Side-chain replacements in a nanobody against a DUF3892 protein

The target is a DUF3892 domain-containing protein from Alphaproteobacteria, and the sequence shown may be just one domain of it. The binder is a nanobody of 124 residues, numbered sequentially along its chain, as is the target, and not by an antibody scheme.

Target sequence: MGAFQVTCHKPDNDDRDRRLQGVGGPGGGGWYRTIDAMITLIKGGDQFWTVDQKGNSVWIIVAERNGREYIKTQSDGLEPNNLLALPVCP

Starting nanobody: QVQLVESGGSLVQPGGSLRLSCAASGRTFGLQTIGWFRQAPGKEREFVAAISLSDGSTNYADSAKGRFTLSRDNTKNTVYLQMNSLKPDDTAVYYCAAGYAVGPSREEEDYTYWGQGTQVTVSS

Folding the sequences together gives this model.
Amino acid sequence: MGAFQVTCHKPDNDDRDRRLQGVGGPGGGGWYRTIDAMITLIKGGDQFWTVDQKGNSVWIIVAERNGREYIKTQSDGLEPNNLLALPVCP
Amino acid sequence: QVQLVESGGSLVQPGGSLRLSCAASGRTFGLQTIGWFRQAPGKEREFVAAISLSDGSTNYADSAKGRFTLSRDNTKNTVYLQMNSLKPDDTAVYYCAAGYAVGPSREEEDYTYWGQGTQVTVSS
């Protein structure tokens, strides 16, 4: 798993399609990326993952809603998008 | 952006075969998955099959298992769906989709780009 863990989010309550301003993780003393930066990184081949509410590791992927790209946890057919359930970034 | 173009849809008799093609172009670097979905009149779009671009693993809907086979060419930007033993129930518009899911996802919400579709009709 050559991938980076996401452990927090920053919500965007005014953006109905994306729902997020960005996400963050623990590497390098803590990091934060905007959604646009994350989209660029994922399209560039970087992999990101998080832990869902059940404790399972799930991939974070680029998806599309209403003509706009955003990020979400990869679906397993059973659970909704879990990024909004992460703690808010400090 | 990525553009997807499906081809190969046509009219065929029951028991016949078709090969659909999905060609991806544009900013295709980083794509991880190509999938096929279909939508018959009056029905919701449903998963048919998907292939991982990284390791070639596949996932098939129950209705496709044993009859449909995914493959890709050496260019990695074209995926084929070989459809054998076609039945009237296979009549639908077939859509190619591509995305960044890791592994061959069955969930259409995991796909970022969609083609315009190609019609497959199976009738006597």

The site of interest on the target includes a helical stretch at I42 to G44, loop residues G45 and Q74, and strand residues Q47, W59, I61 to R65, E69, Y70 and K72. All structures and outcomes here come from computation, and none has been measured. The starting nanobody cannot be placed on the target with confidence.

1. What happens with D110T/Y113H, which exchanges an acid and a tyrosine in the binder's CDR3 for threonine and histidine? Neither original residue has a reliable partner to lose. The design is predicted to bind worse than the start. Its placement remains uncertain, and the two replacements cannot be judged separately.

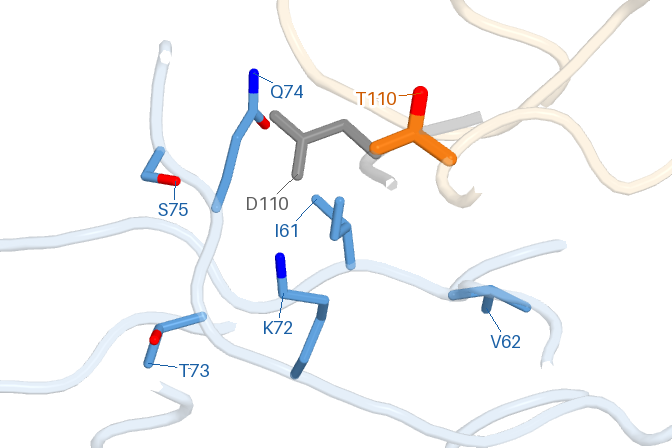
D110T is shown near target I61, K72 and S75, with the old side chain in gray, the new one in orange and target residues in blue. Throughout, dashed lines are the polar contacts of just the one model drawn; the text goes by what most predictions agree on, which may be fewer bonds.

2. What about D110V on its own? The binder's aspartate, with no known contacts, gives way to a small branched hydrophobe. This is disfavored by the calculation. The lost charge may matter, but there is no trustworthy complex in which to check.

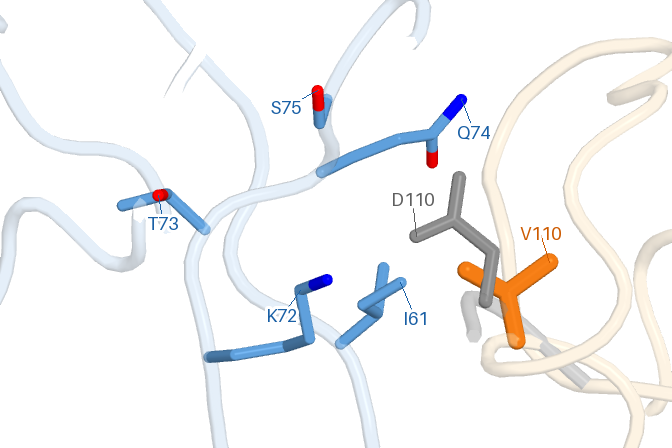
D110V is shown with target I61, K72 and S75.

3. How does Y100S fare, trading a CDR3 aromatic ring of unknown contacts for a small polar group? It is predicted to be deleterious. The binder still has no settled position, though serine plainly offers less surface to bury.

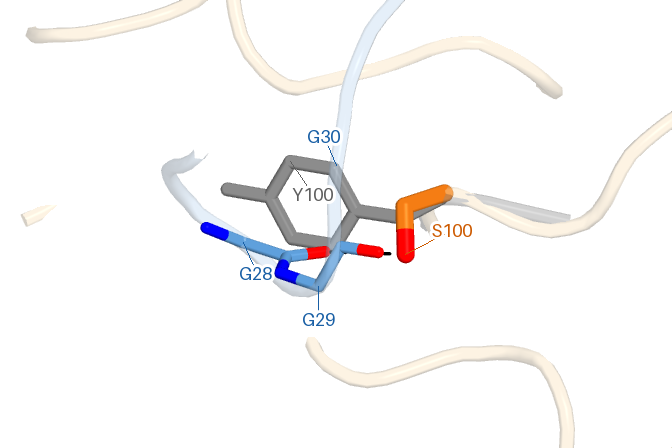
Y100S is shown near target G28, G29 and G30, with the old binder superimposed on the new pose.

4. What follows from G103Y, which puts a ring on a CDR3 glycine with no established partner? The replacement is computed to be unfavorable. No dependable contacts emerge to explain why.

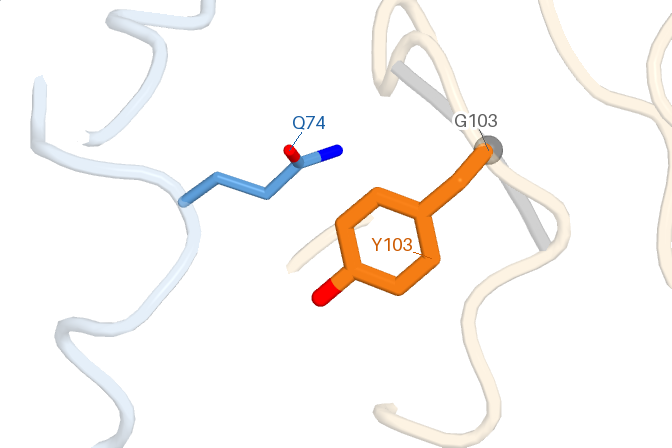
G103Y is shown beside target Q74.

5. What does E107Q do, removing a CDR3 charge while keeping nearly the same shape? The glutamate's partners are unknown. The replacement is predicted to be neutral, and the pose stays unresolved, so the start remains the best design so far.

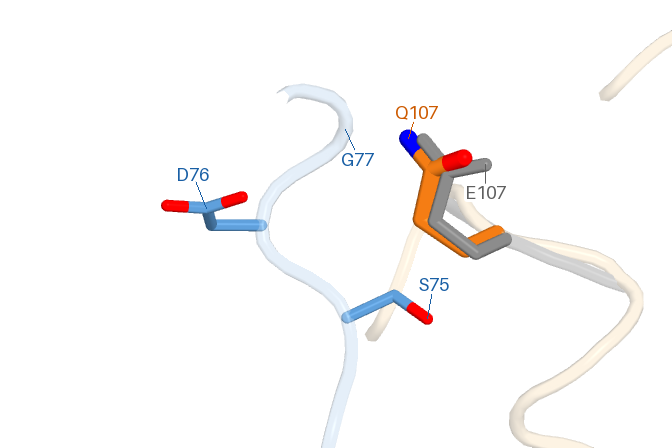
E107Q is shown with target S75, D76 and G77.

6. And V102L, which lengthens a hydrophobic CDR3 side chain by one carbon? The valine has no contacts we can trust. The design is predicted to bind worse, and with the leucine equally hard to place, the cause is unclear.

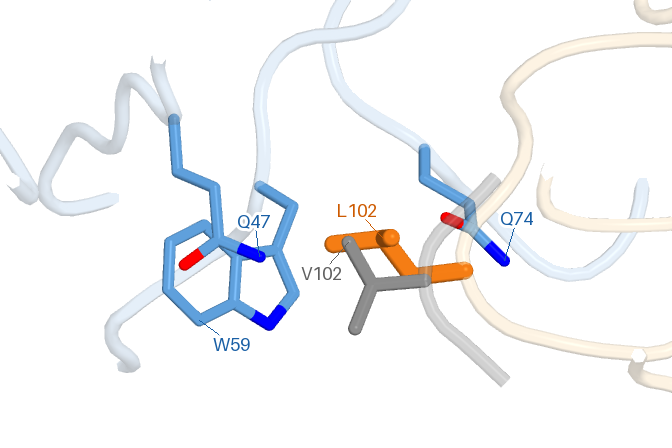
V102L is shown with target Q47, W59 and Q74.

7. How does the pair A101N/D110Y perform? It brings an amide and an aromatic ring to CDR3 positions whose partners are undetermined. The calculation disfavors it. The complex remains uncertain, and either replacement could be responsible.

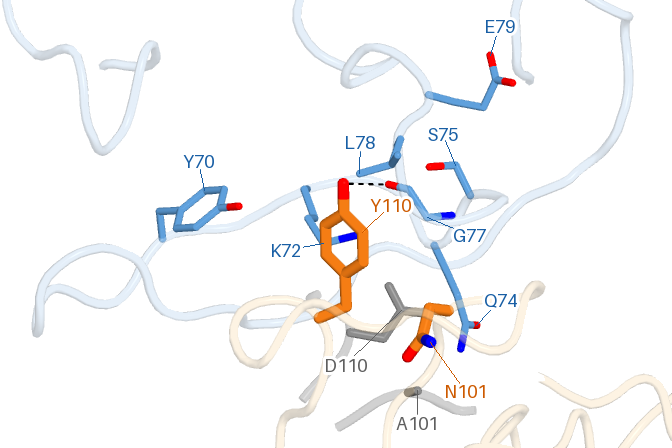
A101N/D110Y is shown with target residues including Y70, K72, Q74 and S75.

8. What comes of D110P, which restricts the CDR3 backbone at that same unplaced aspartate? It is computed to be unfavorable, again without a reliable pose. Every design lacking this aspartate has so far fallen behind, which hints that the acid is useful.

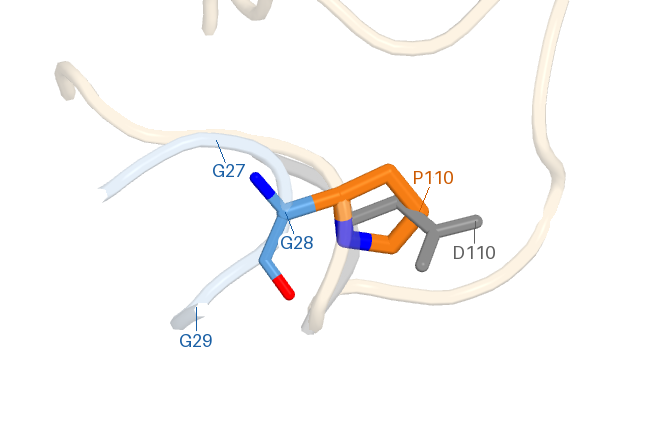
D110P is shown near target G27, G28 and G29, with the old binder superimposed on the new pose.

9. What is the effect of Q32R, in CDR1? A glutamine with no assigned contacts becomes a longer, positively charged arginine. The design is predicted to bind better and becomes the best design so far. The nanobody now has a credible pose, in which R32 hydrogen-bonds to the backbone of target G45. Arginine's reach and hydrogen-bond donors probably help it anchor CDR1 at the end of the target's helix.

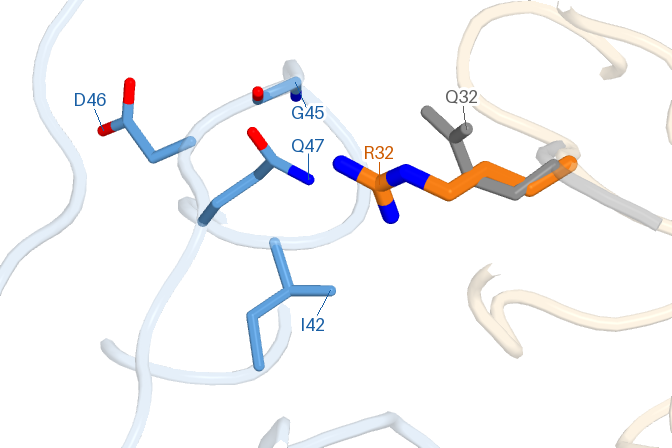
Q32R is shown with target I42, G45, D46 and Q47.

10. With R32 in place, what does G30D do? This CDR1 glycine only grazes target K43, and the replacement brings an acid toward that lysine. It is predicted to be deleterious, and the pose becomes uncertain again. Perhaps the loop needs glycine's flexibility or small size more than it needs an opposite charge.

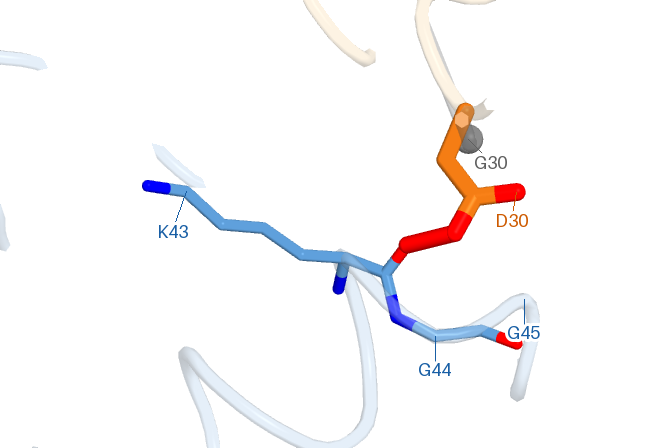
G30D is shown with target K43, G44 and G45.

11. What about E107L, where the binder's glutamate rests against target S75? The calculation disfavors it, and the binder loses its defined position. A hydrophobic side chain may suit this polar patch poorly. That would fit the tolerance of glutamine here, although glutamine was tried on the starting design.

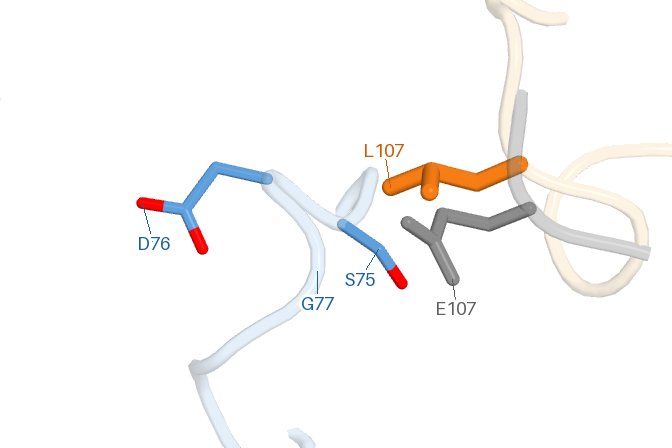
E107L is shown with target S75, D76 and G77.

12. How does D110G fare? The binder's aspartate now lies against target I61 and S75, forms a salt bridge with K72, and hydrogen-bonds to the side chain and backbone of S75. The design is predicted to bind far worse, and no reliable pose survives. Glycine removes all the side-chain interactions and loosens the loop, which likely costs this design a main anchor.

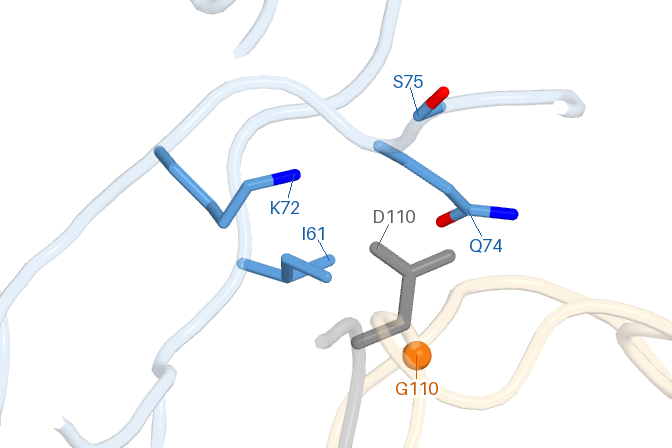
D110G is shown with target I61, K72, Q74 and S75.

13. What happens with T112I? This CDR3 threonine hydrogen-bonds to the backbone of target V62 and touches E69, and isoleucine has no hydroxyl. The replacement is computed to be favorable and is carried forward alongside R32. I112 nestles against target V62, A63, E64 and E69, while binder E109 gains a backbone-to-backbone hydrogen bond with target E64 and a hydrogen bond to Y70. In exchange, binder A101 leaves target Q74, and D110 gives up its hydrogen bonds to target S75. The loop seems to reseat along the strand, where added nonpolar contact and backbone pairing may outweigh the losses.

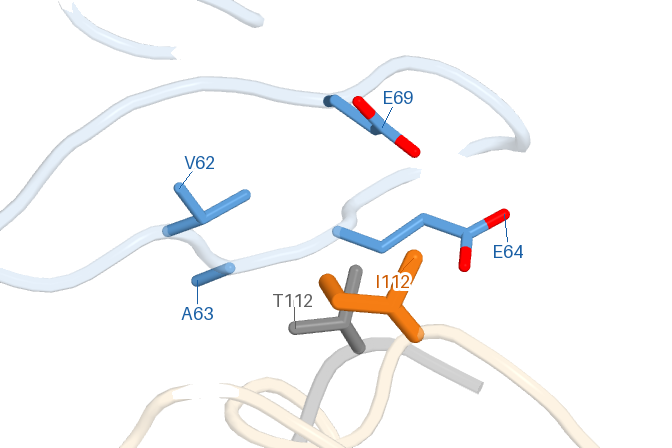
T112I is shown with target V62, A63, E64 and E69.

14. What is the result of the conservative pair R32K/Y113F? Binder R32 hydrogen-bonds to the target's G45 backbone and leans on Q47, while binder Y113 hydrogen-bonds to target K43. The design is predicted to bind worse. K32 still meets Q47 but loses the hydrogen bond, and F113 makes no consistent contact. Keeping the charge and the ring is apparently not enough, though we cannot tell which loss matters more.

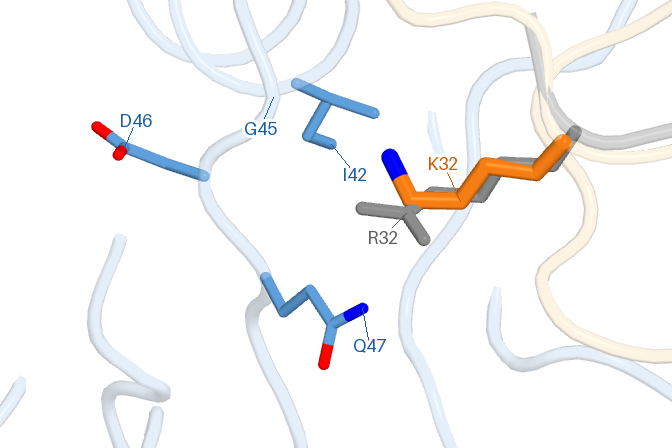
R32K is shown with target I42, G45, D46 and Q47.

15. What does D110G/Y111F do in this background? Binder D110 contacts target I61 and pairs with K72, and binder Y111 just brushes target E64. The pair is predicted to be neutral, so the best design so far stands. G110 lightly touches target I61, V62 and A63, and F111 still skims E64. Elsewhere, binder E107 takes up a salt bridge with target K72 and a hydrogen bond to the S75 backbone, A101 meets target I61, and Y100 leaves target V62. A substitute acid for K72 may explain the contrast with design 12, but I112 and F111 also distinguish the two designs.

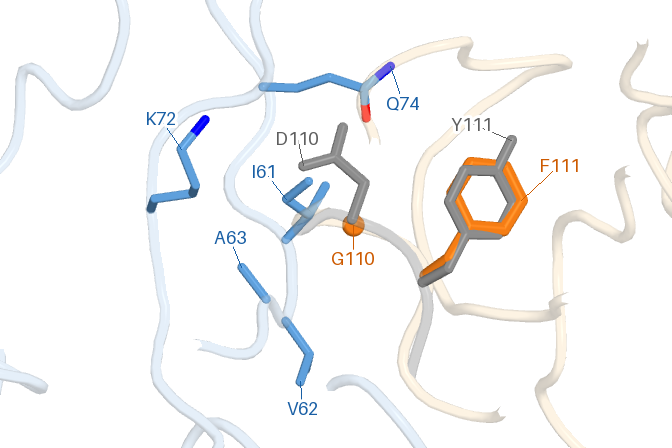
D110G/Y111F is shown with target I61, V62, A63, K72 and Q74.

16. How does V102M/G103L fare? Binder V102 sits against target W59 and hydrogen-bonds through its backbone to Q74, which binder G103 scarcely reaches. The design is predicted to bind far better and is kept. M102 retains the valine's contacts and extends to target Q47, while L103 lies against Q74 and adds its own backbone hydrogen bond to it. Flexible methionine and aliphatic leucine plausibly cover more of this surface. Neither was tried alone, and since V102L and G103Y were disfavored on the starting design, extra bulk is no general rule here.

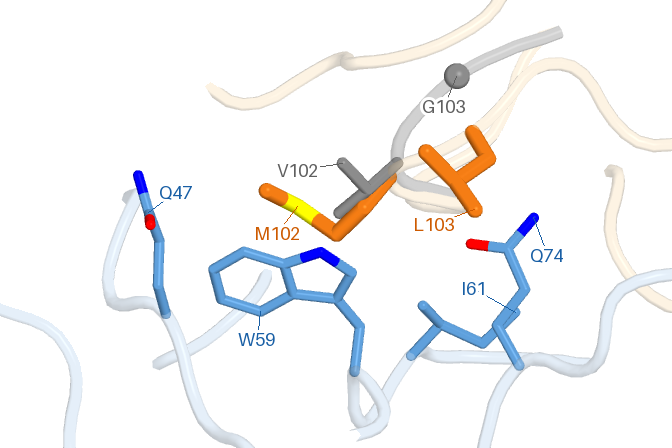
V102M/G103L is shown with target Q47, W59, I61 and Q74.

The best design overall carries Q32R/V102M/G103L/T112I. It has a confidently modelled interface and is predicted to bind far better than the start.

Final nanobody: QVQLVESGGSLVQPGGSLRLSCAASGRTFGLRTIGWFRQAPGKEREFVAAISLSDGSTNYADSAKGRFTLSRDNTKNTVYLQMNSLKPDDTAVYYCAAGYAMLPSREEEDYIYWGQGTQVTVSS

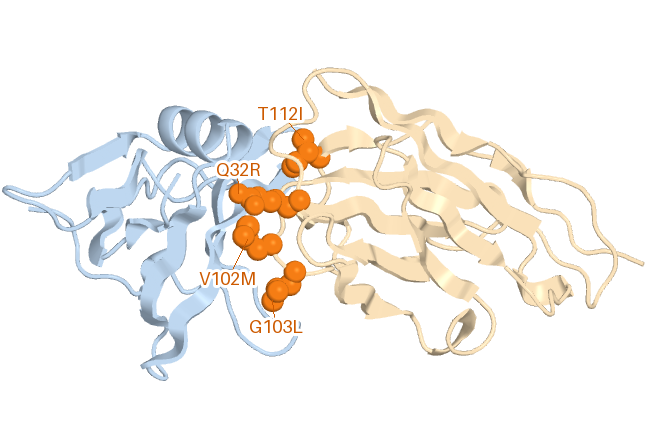
The whole final complex is shown with the target in pale blue, the binder in pale orange and the side chains that differ from the start as orange spheres.

What, then, does this target want from a binder? Around its helix, the predictions favor arginine at binder position 32, reaching the target's G45 backbone and Q47, and tyrosine at 113, hydrogen-bonding to target K43. Binder F29 rests on target G44, and the ring of binder Y100 covers target I42, K43 and V62. Along the strands and the adjoining loop, they favor nonpolar side chains: isoleucine at 112 against target V62 and A63, and methionine at 102 together with leucine at 103 against target Q47, W59 and Q74.

The target's basic residues call for acids. In the final model, binder E109 forms salt bridges with target R65 and K72 while hydrogen-bonding to Y70 and the E64 backbone, and binder D110 also pairs with K72. The predictions argue against removing D110 unless another acid can take over. They also disfavor aspartate at binder position 30, leucine at 107 and the R32K/Y113F pair and, at least on the starting design, serine at 100, leucine at 102 and tyrosine at 103.